Designing a minibinder for a TolC family protein

The target is a bacterial TolC family protein.

Target sequence: LGYERSKLNKINAEITKQQTDINLQQNIYQSYTNAKAALLRFNASNKSVEASQKAYDFAAKRYEAGLSNTLDLITNQNNLLRTKLDRLNNQFDYIFRIKLLEFYKGQGIKL

Starting binder: MSSSSSSSSRRARRRRIRRAFSRVRRRLRSQASKVIEAFEQAARYSGNHGYAREFAKEIRKLLAALLEEMDELEAEFLAP

Predicted complex (target, then binder):
Amino acid sequence: LGYERSKLNKINAEITKQQTDINLQQNIYQSYTNAKAALLRFNASNKSVEASQKAYDFAAKRYEAGLSNTLDLITNQNNLLRTKLDRLNNQFDYIFRIKLLEFYKGQGIKL
Amino acid sequence: MSSSSSSSSRRARRRRIRRAFSRVRRRLRSQASKVIEAFEQAARYSGNHGYAREFAKEIRKLLAALLEEMDELEAEFLAP
């Protein structure tokens, strides 16, 4: 009687371990997908910063030459701020998702 | 009149910049916390609590460094 309960406890422990391993693998696959998406967002935000930087630089030259007004300069400066902050958000998101992926890989589970 | 309007406009701009950076800092801290929580959740399954603590230390160091970079960028936008 005690022997049979001990066997059942061992079988239940093995099932629990298998479920935990499956859950961890699912987290790793999701982490990989999330990191790829984050990298794509960061790359897109780099392009946005490049475009807004060029627009600001041009607006600054027009302003210095007396060909535009302060509103045009400030509008471009605000847009440059917005794109740089968006890039920071995307960069941080990517960095943290890479660290999470590194953590999961170090648990001995392969992607 | 000119001086008053210009001063009010500059104060409003500076507040807008500070609030924008504050929102990014809040999000950064939230993301770091979520990653650390994920480490702890995995450690409860695997038993690798020391490993999770070491990675959490790395995240906290990274967070501090990124916040310093943000302080520098914010100062650039707040400069006269």
């Amino acid at each position: 009687l005690g022997y049979e309960r001990s066997k059942l406890n061992k079988i239940n422990a093995e099932i629990t371990k298998q479920q935990t391993d499956i859950n961890l693998q699912q987290n790793i696959y999701q982490s990989y997908t999330n990191a790829k998406a984050a990298l794509l967002r960061f790359n897109a935000s780099n392009k946005s910063v490049e475009a807004s930087q060029k627009a600001y630089d041009f607006a600054a030259k027009r302003y210095e030459a007396g060909l535009s007004n302060t509103l045009d300069l400030i509008t471009n400066q605000n847009n440059l701020l917005r794109t740089k902050l968006d890039r920071l958000n995307n960069q941080f998101d990517y960095i943290f998702r890479i660290k999470l992926l590194e953590f999961y890989k170090g648990q001995g589970i392969k992607l | 009149m000119s001086s008053s309007s210009s001063s009010s406009s500059r104060r409003a701009r500076r507040r807008r910049i500070r609030r924008a950076f504050s929102r990014v800092r809040r999000r950064l801290r939230s993301q770091a916390s979520k990653v650390i929580e994920a480490f702890e959740q995995a450690a409860r399954y695997s038993g690798n609590h020391g490993y999770a603590r070491e990675f959490a230390k790395e995240i906290r160091k990274l967070l501090a460094a990124l916040l310093e970079e943000m302080d520098e960028l914010e100062a650039e936008f707040l400069a006269p």

All structures and binding outcomes here are predictions from modeled complexes, not measurements.

1. V24I+Q31T+L73F. In binder helix 1, V24 touches target L85 and N89, while Q31 hydrogen-bonds to target D93 and meets F96; in helix 2, L73 contacts target L88. The mutant is predicted to bind far more loosely, so the starting design remains the reference, the best so far. F73 adds target F92, but I24 loses L85 and the shorter T31 loses the hydrogen bond, which may outweigh that gain.

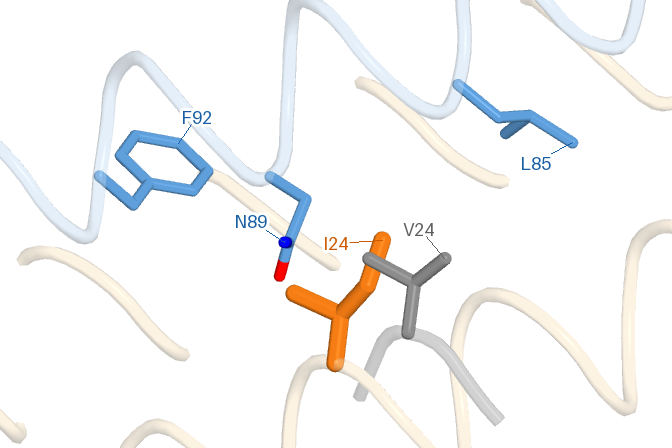
V24I near target L85, N89 and F92, with the old side chain gray, the new one orange and target residues blue. The close-ups each come from a single predicted structure, whose polar contacts are dashed; the text goes by what most predictions agree on, which may be fewer bonds.

2. F39W+A52T+F55Y. F39 (helix 1) covers target L100 and F103; in helix 2, A52 meets F103, and F55 meets E102 and F103. The predicted effect is affinity-reducing. W39 adds target K99, but T52 only grazes F103 and Y55 leaves E102. Three larger side chains may crowd the F103 ring.

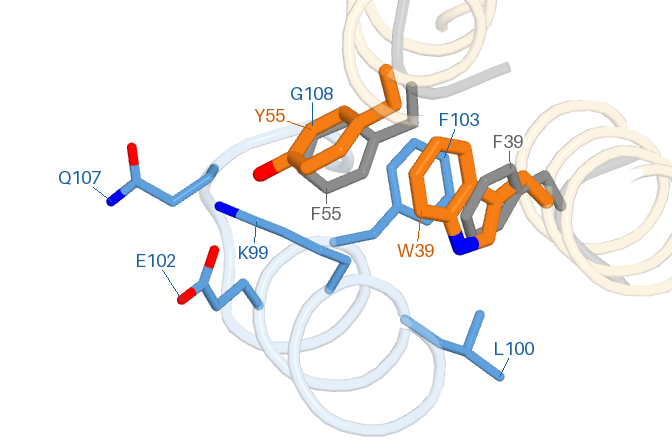
F55Y and F39W around target K99, L100, E102 and F103.

3. A20V+F39L+F77W. A20 (helix 1) grazes target L85, F39 covers L100 and F103, and F77 (helix 2) lies against target L81 and K84. The model expects greatly diminished binding. V20 and L39 keep the same partners, while W77 trades K84 for target Q77, and binder R13 loses its hydrogen bond there. The bulky indole may be unsettling this end.

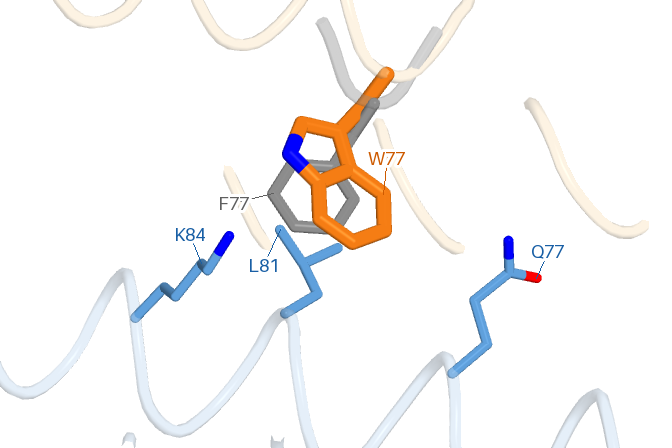
F77W beside target Q77, L81 and K84.

4. F21V+R27N. In helix 1, F21 touches target L81 and L85, and R27 rests against N89. The binder is expected to bind as before, and the reference stays. V21 retains only L85, while N27 hydrogen-bonds to N89. Either both changes are mild or they offset each other.

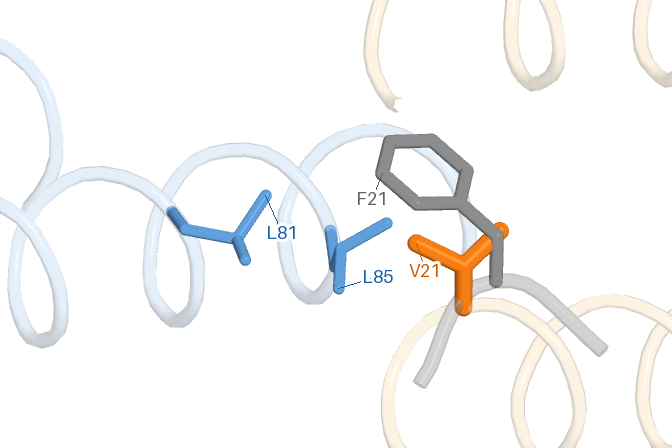
F21V beside target L81 and L85.

5. A42Q+N48D+Y51W. A42 (helix 1) touches target F103, and loop residue N48 hydrogen-bonds to Q107. Y51 (helix 2) contacts target F103, G106 and Q107 and hydrogen-bonds to the F103 backbone. The combination is predicted to reduce affinity. Q42 gains target Y104, but D48 disengages and W51 loses Q107 and the backbone bond. Those polar links may matter more than added surface.

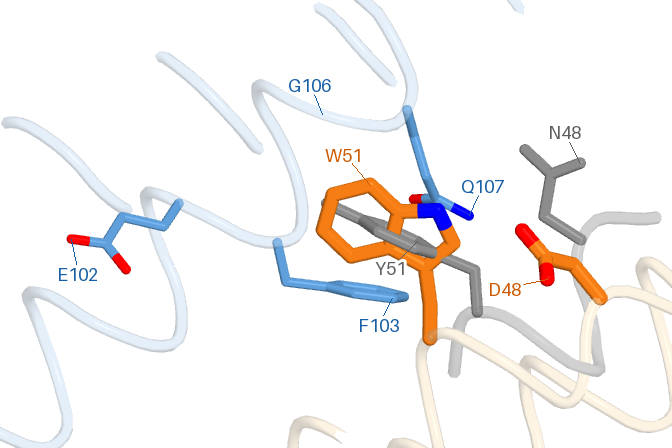
Y51W and N48D near target F103, G106 and Q107.

6. V24S+I59A. V24 meets target L85 and N89, and I59 (helix 2) meets F96 and K99. Expected binding falls sharply. The model cannot place this binder reliably, so its contacts are unknown. Both mutations remove nonpolar bulk, plausibly hollowing out the interface.

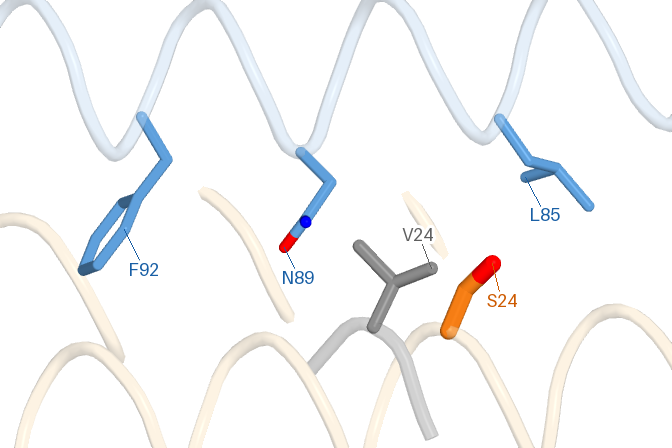
V24S near target L85, N89 and F92.

7. S3V+P80M. Neither S3, early in helix 1, nor the C-terminal P80 makes a lasting target contact. The mutant is predicted to bind tighter and becomes the reference. V3 stays uninvolved, while M80 reaches target Y56 and Q77. Methionine's long, flexible side chain probably extends the interface, although the mutations are not tested separately.

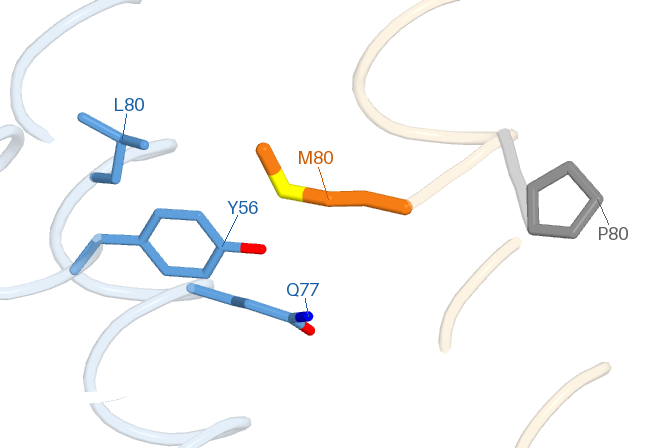
P80M near target Y56, Q77 and L80, with the earlier binder overlaid on the mutant's pose.

8. L28F+F39W+S46D. Along helix 1, L28 touches target F92 and F96, F39 covers L100 and F103, and S46 hydrogen-bonds to Q107. The prediction is strongly affinity-reducing. F28 leaves F96 for L88 and N89 while keeping F92, W39 retains only F103, and D46 detaches. The larger rings may stop the helix from seating closely.

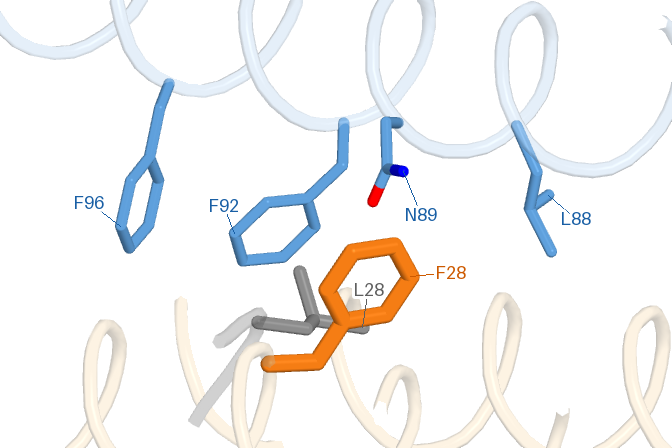
L28F among target L88, N89, F92 and F96.

9. F21Y+S46G+I59E. F21 contacts target L81 and L85, S46 bonds to Q107, and I59 touches F96 and K99. The model expects much poorer binding and finds no trustworthy arrangement. Burying a carboxylate beside target F96 is probably costly, but Y21 also brings a hydroxyl toward leucines, and glycine can destabilize a helix.

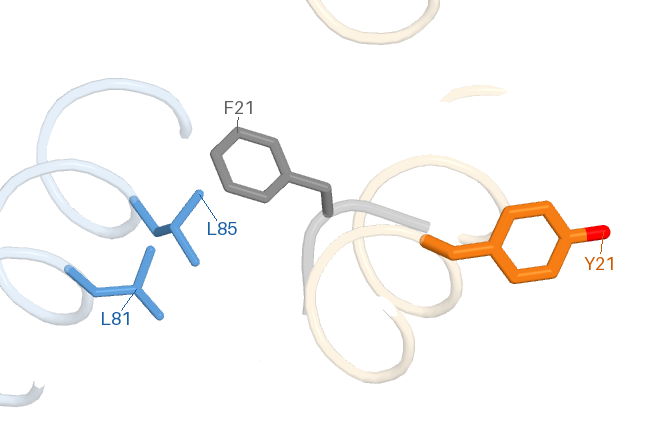
F21Y near target L81 and L85, with the mutant overlaid on the reference pose.

10. F21K+Y51F. F21 lies against the target's L81 and L85, and Y51 ties into its F103 backbone while touching F103, G106 and Q107. The binder is predicted to bind more loosely. K21 only brushes L85, and F51 keeps just its side-chain contact with F103. A charge suits leucines poorly, and phenylalanine lacks tyrosine's hydrogen-bonding hydroxyl; either could contribute.

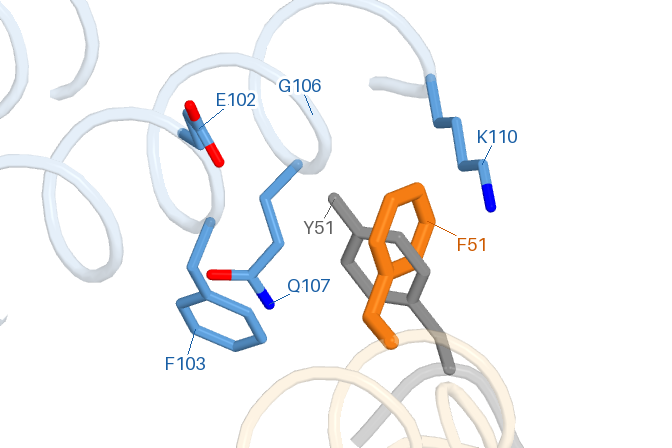
Y51F near target F103, G106 and Q107.

11. A42L+Y51E+F55L. All three original residues touch target F103, with Y51 also bonding to its backbone and F55 reaching E102. Predicted affinity drops steeply. L42 adds target Y104 and L55 keeps F103, but E51 leaves F103 and only hydrogen-bonds to Q107. Removing two aromatic rings probably strips much of the cover from F103.

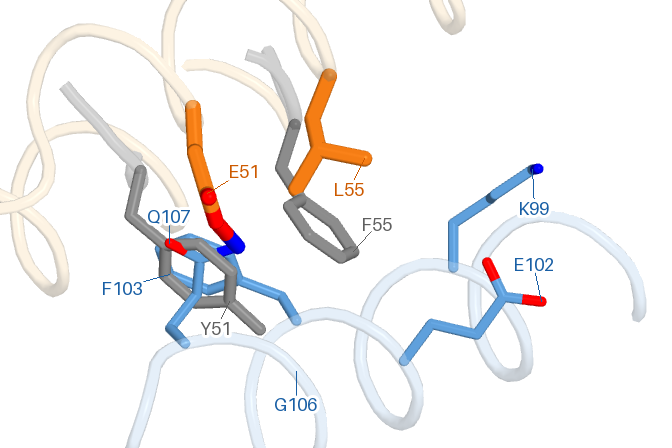
Y51E and F55L around target E102, F103 and Q107.

12. I17L+A43R+Y51F. In helix 1, I17 skims target L81 and A43 has no regular partner; Y51 holds the F103 to Q107 stretch. Expected binding is greatly diminished. L17 engages L81 and R43 stays free, but F51 again loses the backbone bond, and the binder shifts position. The missing hydroxyl is a recurring suspect, though it may not explain the size of the loss.

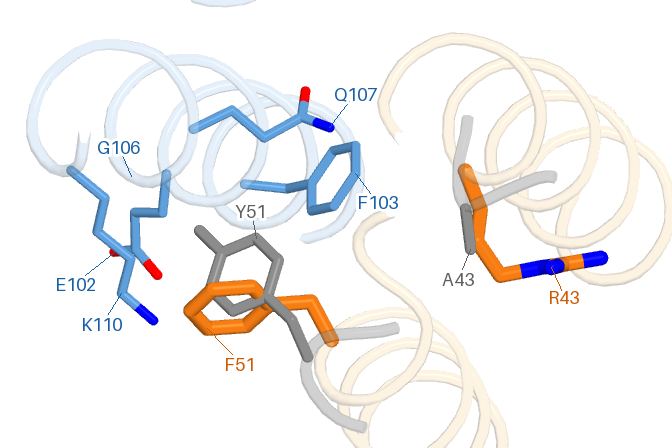
Y51F and A43R near target F103, G106 and Q107.

13. A20T+F55E. A20 brushes target L85, and F55 contacts E102 and F103. The mutant is expected to bind less tightly. T20 still only brushes L85, while E55 keeps F103 alone, and binder Y51 loses its backbone bond. Glutamate may be a poor substitute for a ring here, especially near the target's negatively charged E102.

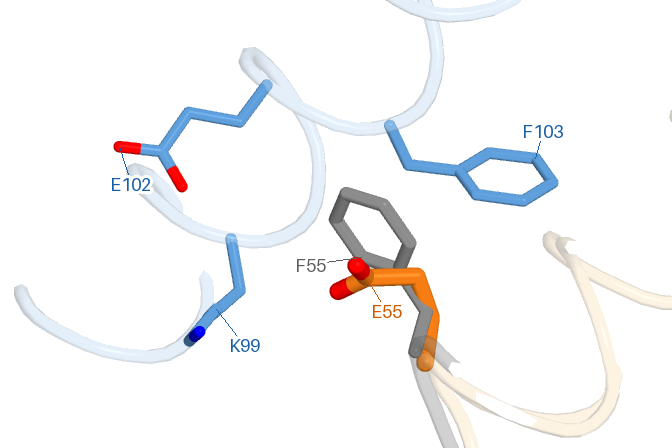
F55E beside target K99, E102 and F103.

14. R13Q+V24T+Q31K. In helix 1, R13 hydrogen-bonds to target Q77, V24 touches L85 and N89, and Q31 now contacts only F96. The set is predicted to enhance affinity and becomes the reference. Q13 hydrogen-bonds to target Q77 and N78 and touches I74, while T24 keeps L85. K31 forms a salt bridge with target D93, hydrogen-bonds to N89 and lies along F92. These polar pairings plausibly explain the gain, but no single mutation can be credited.

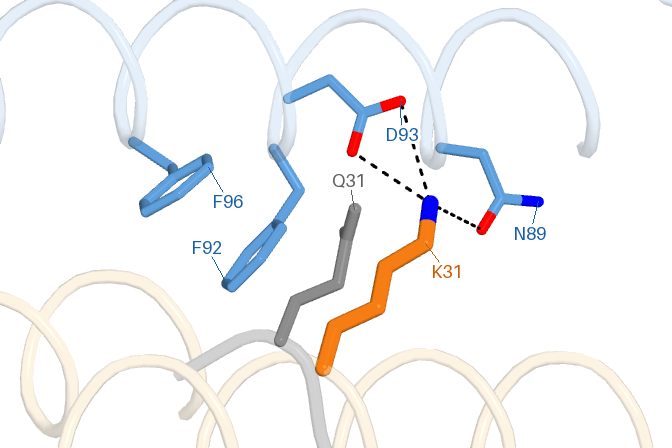
Q31K among target N89, F92, D93 and F96.

15. E69D+F77K. In helix 2, E69 touches target L88, and F77 nestles among target Q77, L80, L81 and K84. The model expects far weaker binding. The shorter D69 loses contact, and K77 gives up the ring's contacts while placing a positive charge near K84. Repulsion probably compounds the loss of nonpolar contact.

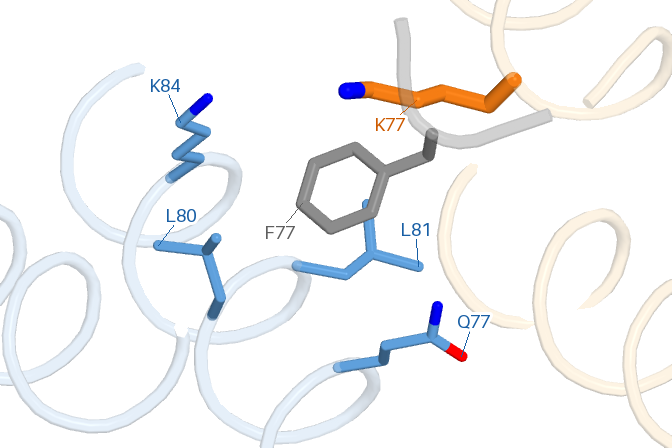
F77K among target Q77, L80, L81 and K84.

16. F39R+F55Y. F39 covers target L100 and F103, and F55 now meets K99 and F103. The binder is predicted to bind as before, so neither mutation is kept. R39 retains only L100, while Y55 spans K99, L100 and F103, perhaps compensating. This suggests that F55Y alone need not explain the loss in trial 2.

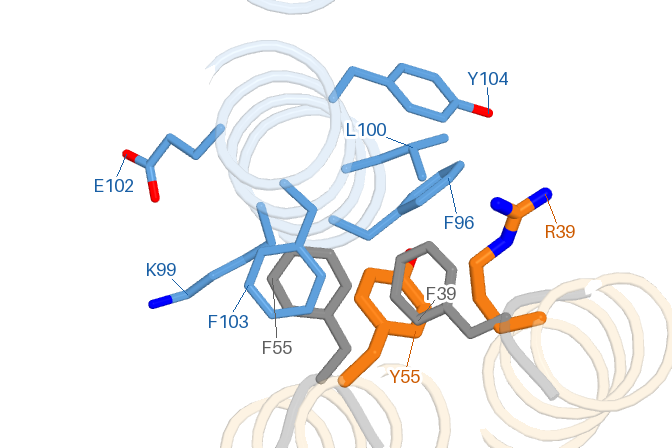
F55Y and F39R around target K99, L100 and F103.

17. M1N+D71E. Neither the N-terminal M1 nor D71 in helix 2 engages the target. The prediction is affinity-neutral, leaving the reference in place. Both replacements also stay off the interface, which probably explains the lack of effect.

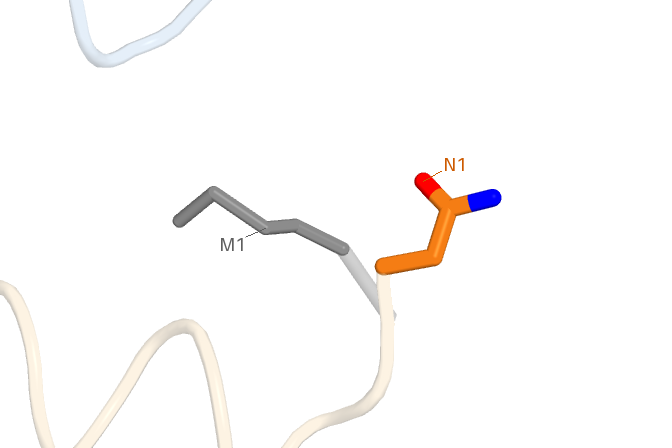
M1N, with no target residue close enough to draw.

18. A42L+N48D. A42 touches target F103, and N48 now only skims Q107. Expected binding is essentially unaltered, and the reference stays. L42 adds target Y104, and D48 still skims Q107. Their tolerance here points toward other mutations in trials 5 and 11, both of which replace Y51, although the background differs.

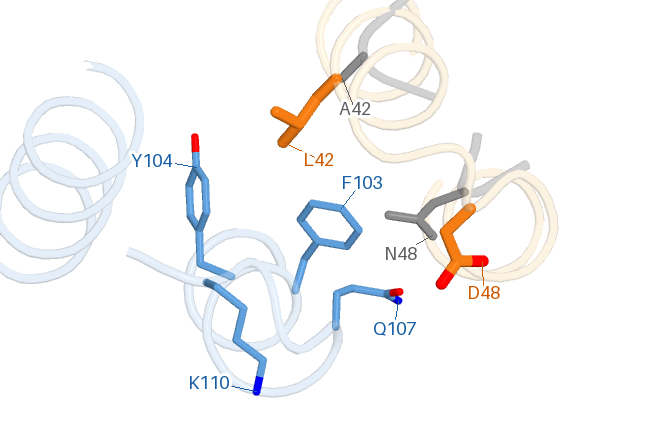
A42L and N48D near target F103, Y104 and Q107.

19. S4N+R27S+A42L. In helix 1, S4 is clear of the target, R27 rests against target N89 and A42 touches F103. The mutant is expected to bind about as well and is not adopted. N4 stays free, S27 only grazes N89 and L42 keeps F103. As in trial 4, the long arginine seems dispensable.

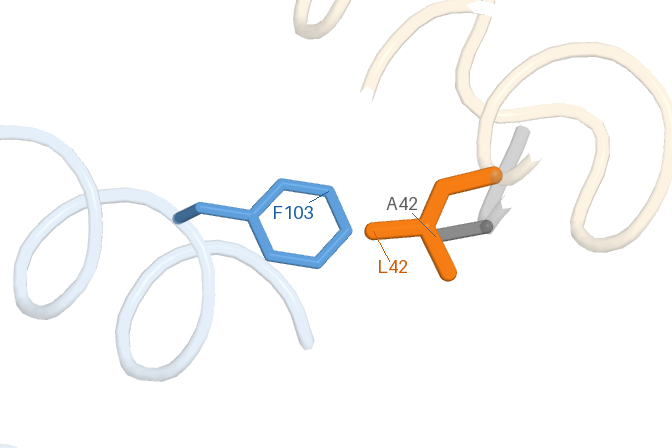
A42L beside target F103.

The best design comes from trial 14 and carries S3V+R13Q+V24T+Q31K+P80M. It is predicted to bind more tightly than the start, with a confidently modeled interface.

Final binder: MSVSSSSSSRRAQRRRIRRAFSRTRRRLRSKASKVIEAFEQAARYSGNHGYAREFAKEIRKLLAALLEEMDELEAEFLAM

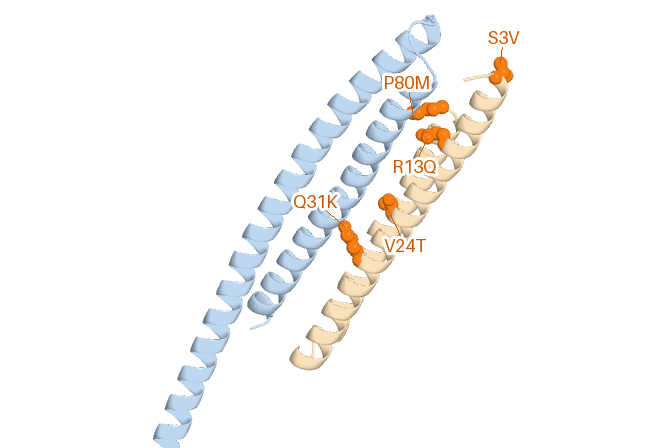
The final complex, with the target pale blue, the binder pale orange and side chains that differ from the start as orange spheres.

The predictions favor two helices that cover the target's nonpolar stripe from L81 to F103 and pair with its polar neighbors. Because mutations always come in groups, preferences at single positions are inferences. In the middle, binder L28, V35, I59, L62 and L66 supply aliphatic cover for target F92, I95 and F96, and F21 and T24 meet L85. Lysine at binder position 31 suits target D93 and N89, while binder E58 pairs with target K99.

At one end, the predictions favor tyrosine at binder position 51, whose hydroxyl can reach the target backbone around E102 and F103, and an aromatic ring at 55. At the other, they favor phenylalanine at 77, methionine at 80 against target Y56 and Q77, and glutamine at 13 to bond with target Q77 and N78. Binder positions 27, 42 and 48 appear more forgiving.

The changes to avoid, each seen only in variants with weaker predicted binding, are replacing binder Y51, shrinking or charging I59, putting lysine beside target L81 or K84, adding an acid at binder position 55, and fitting larger rings at 28, 39 or 77.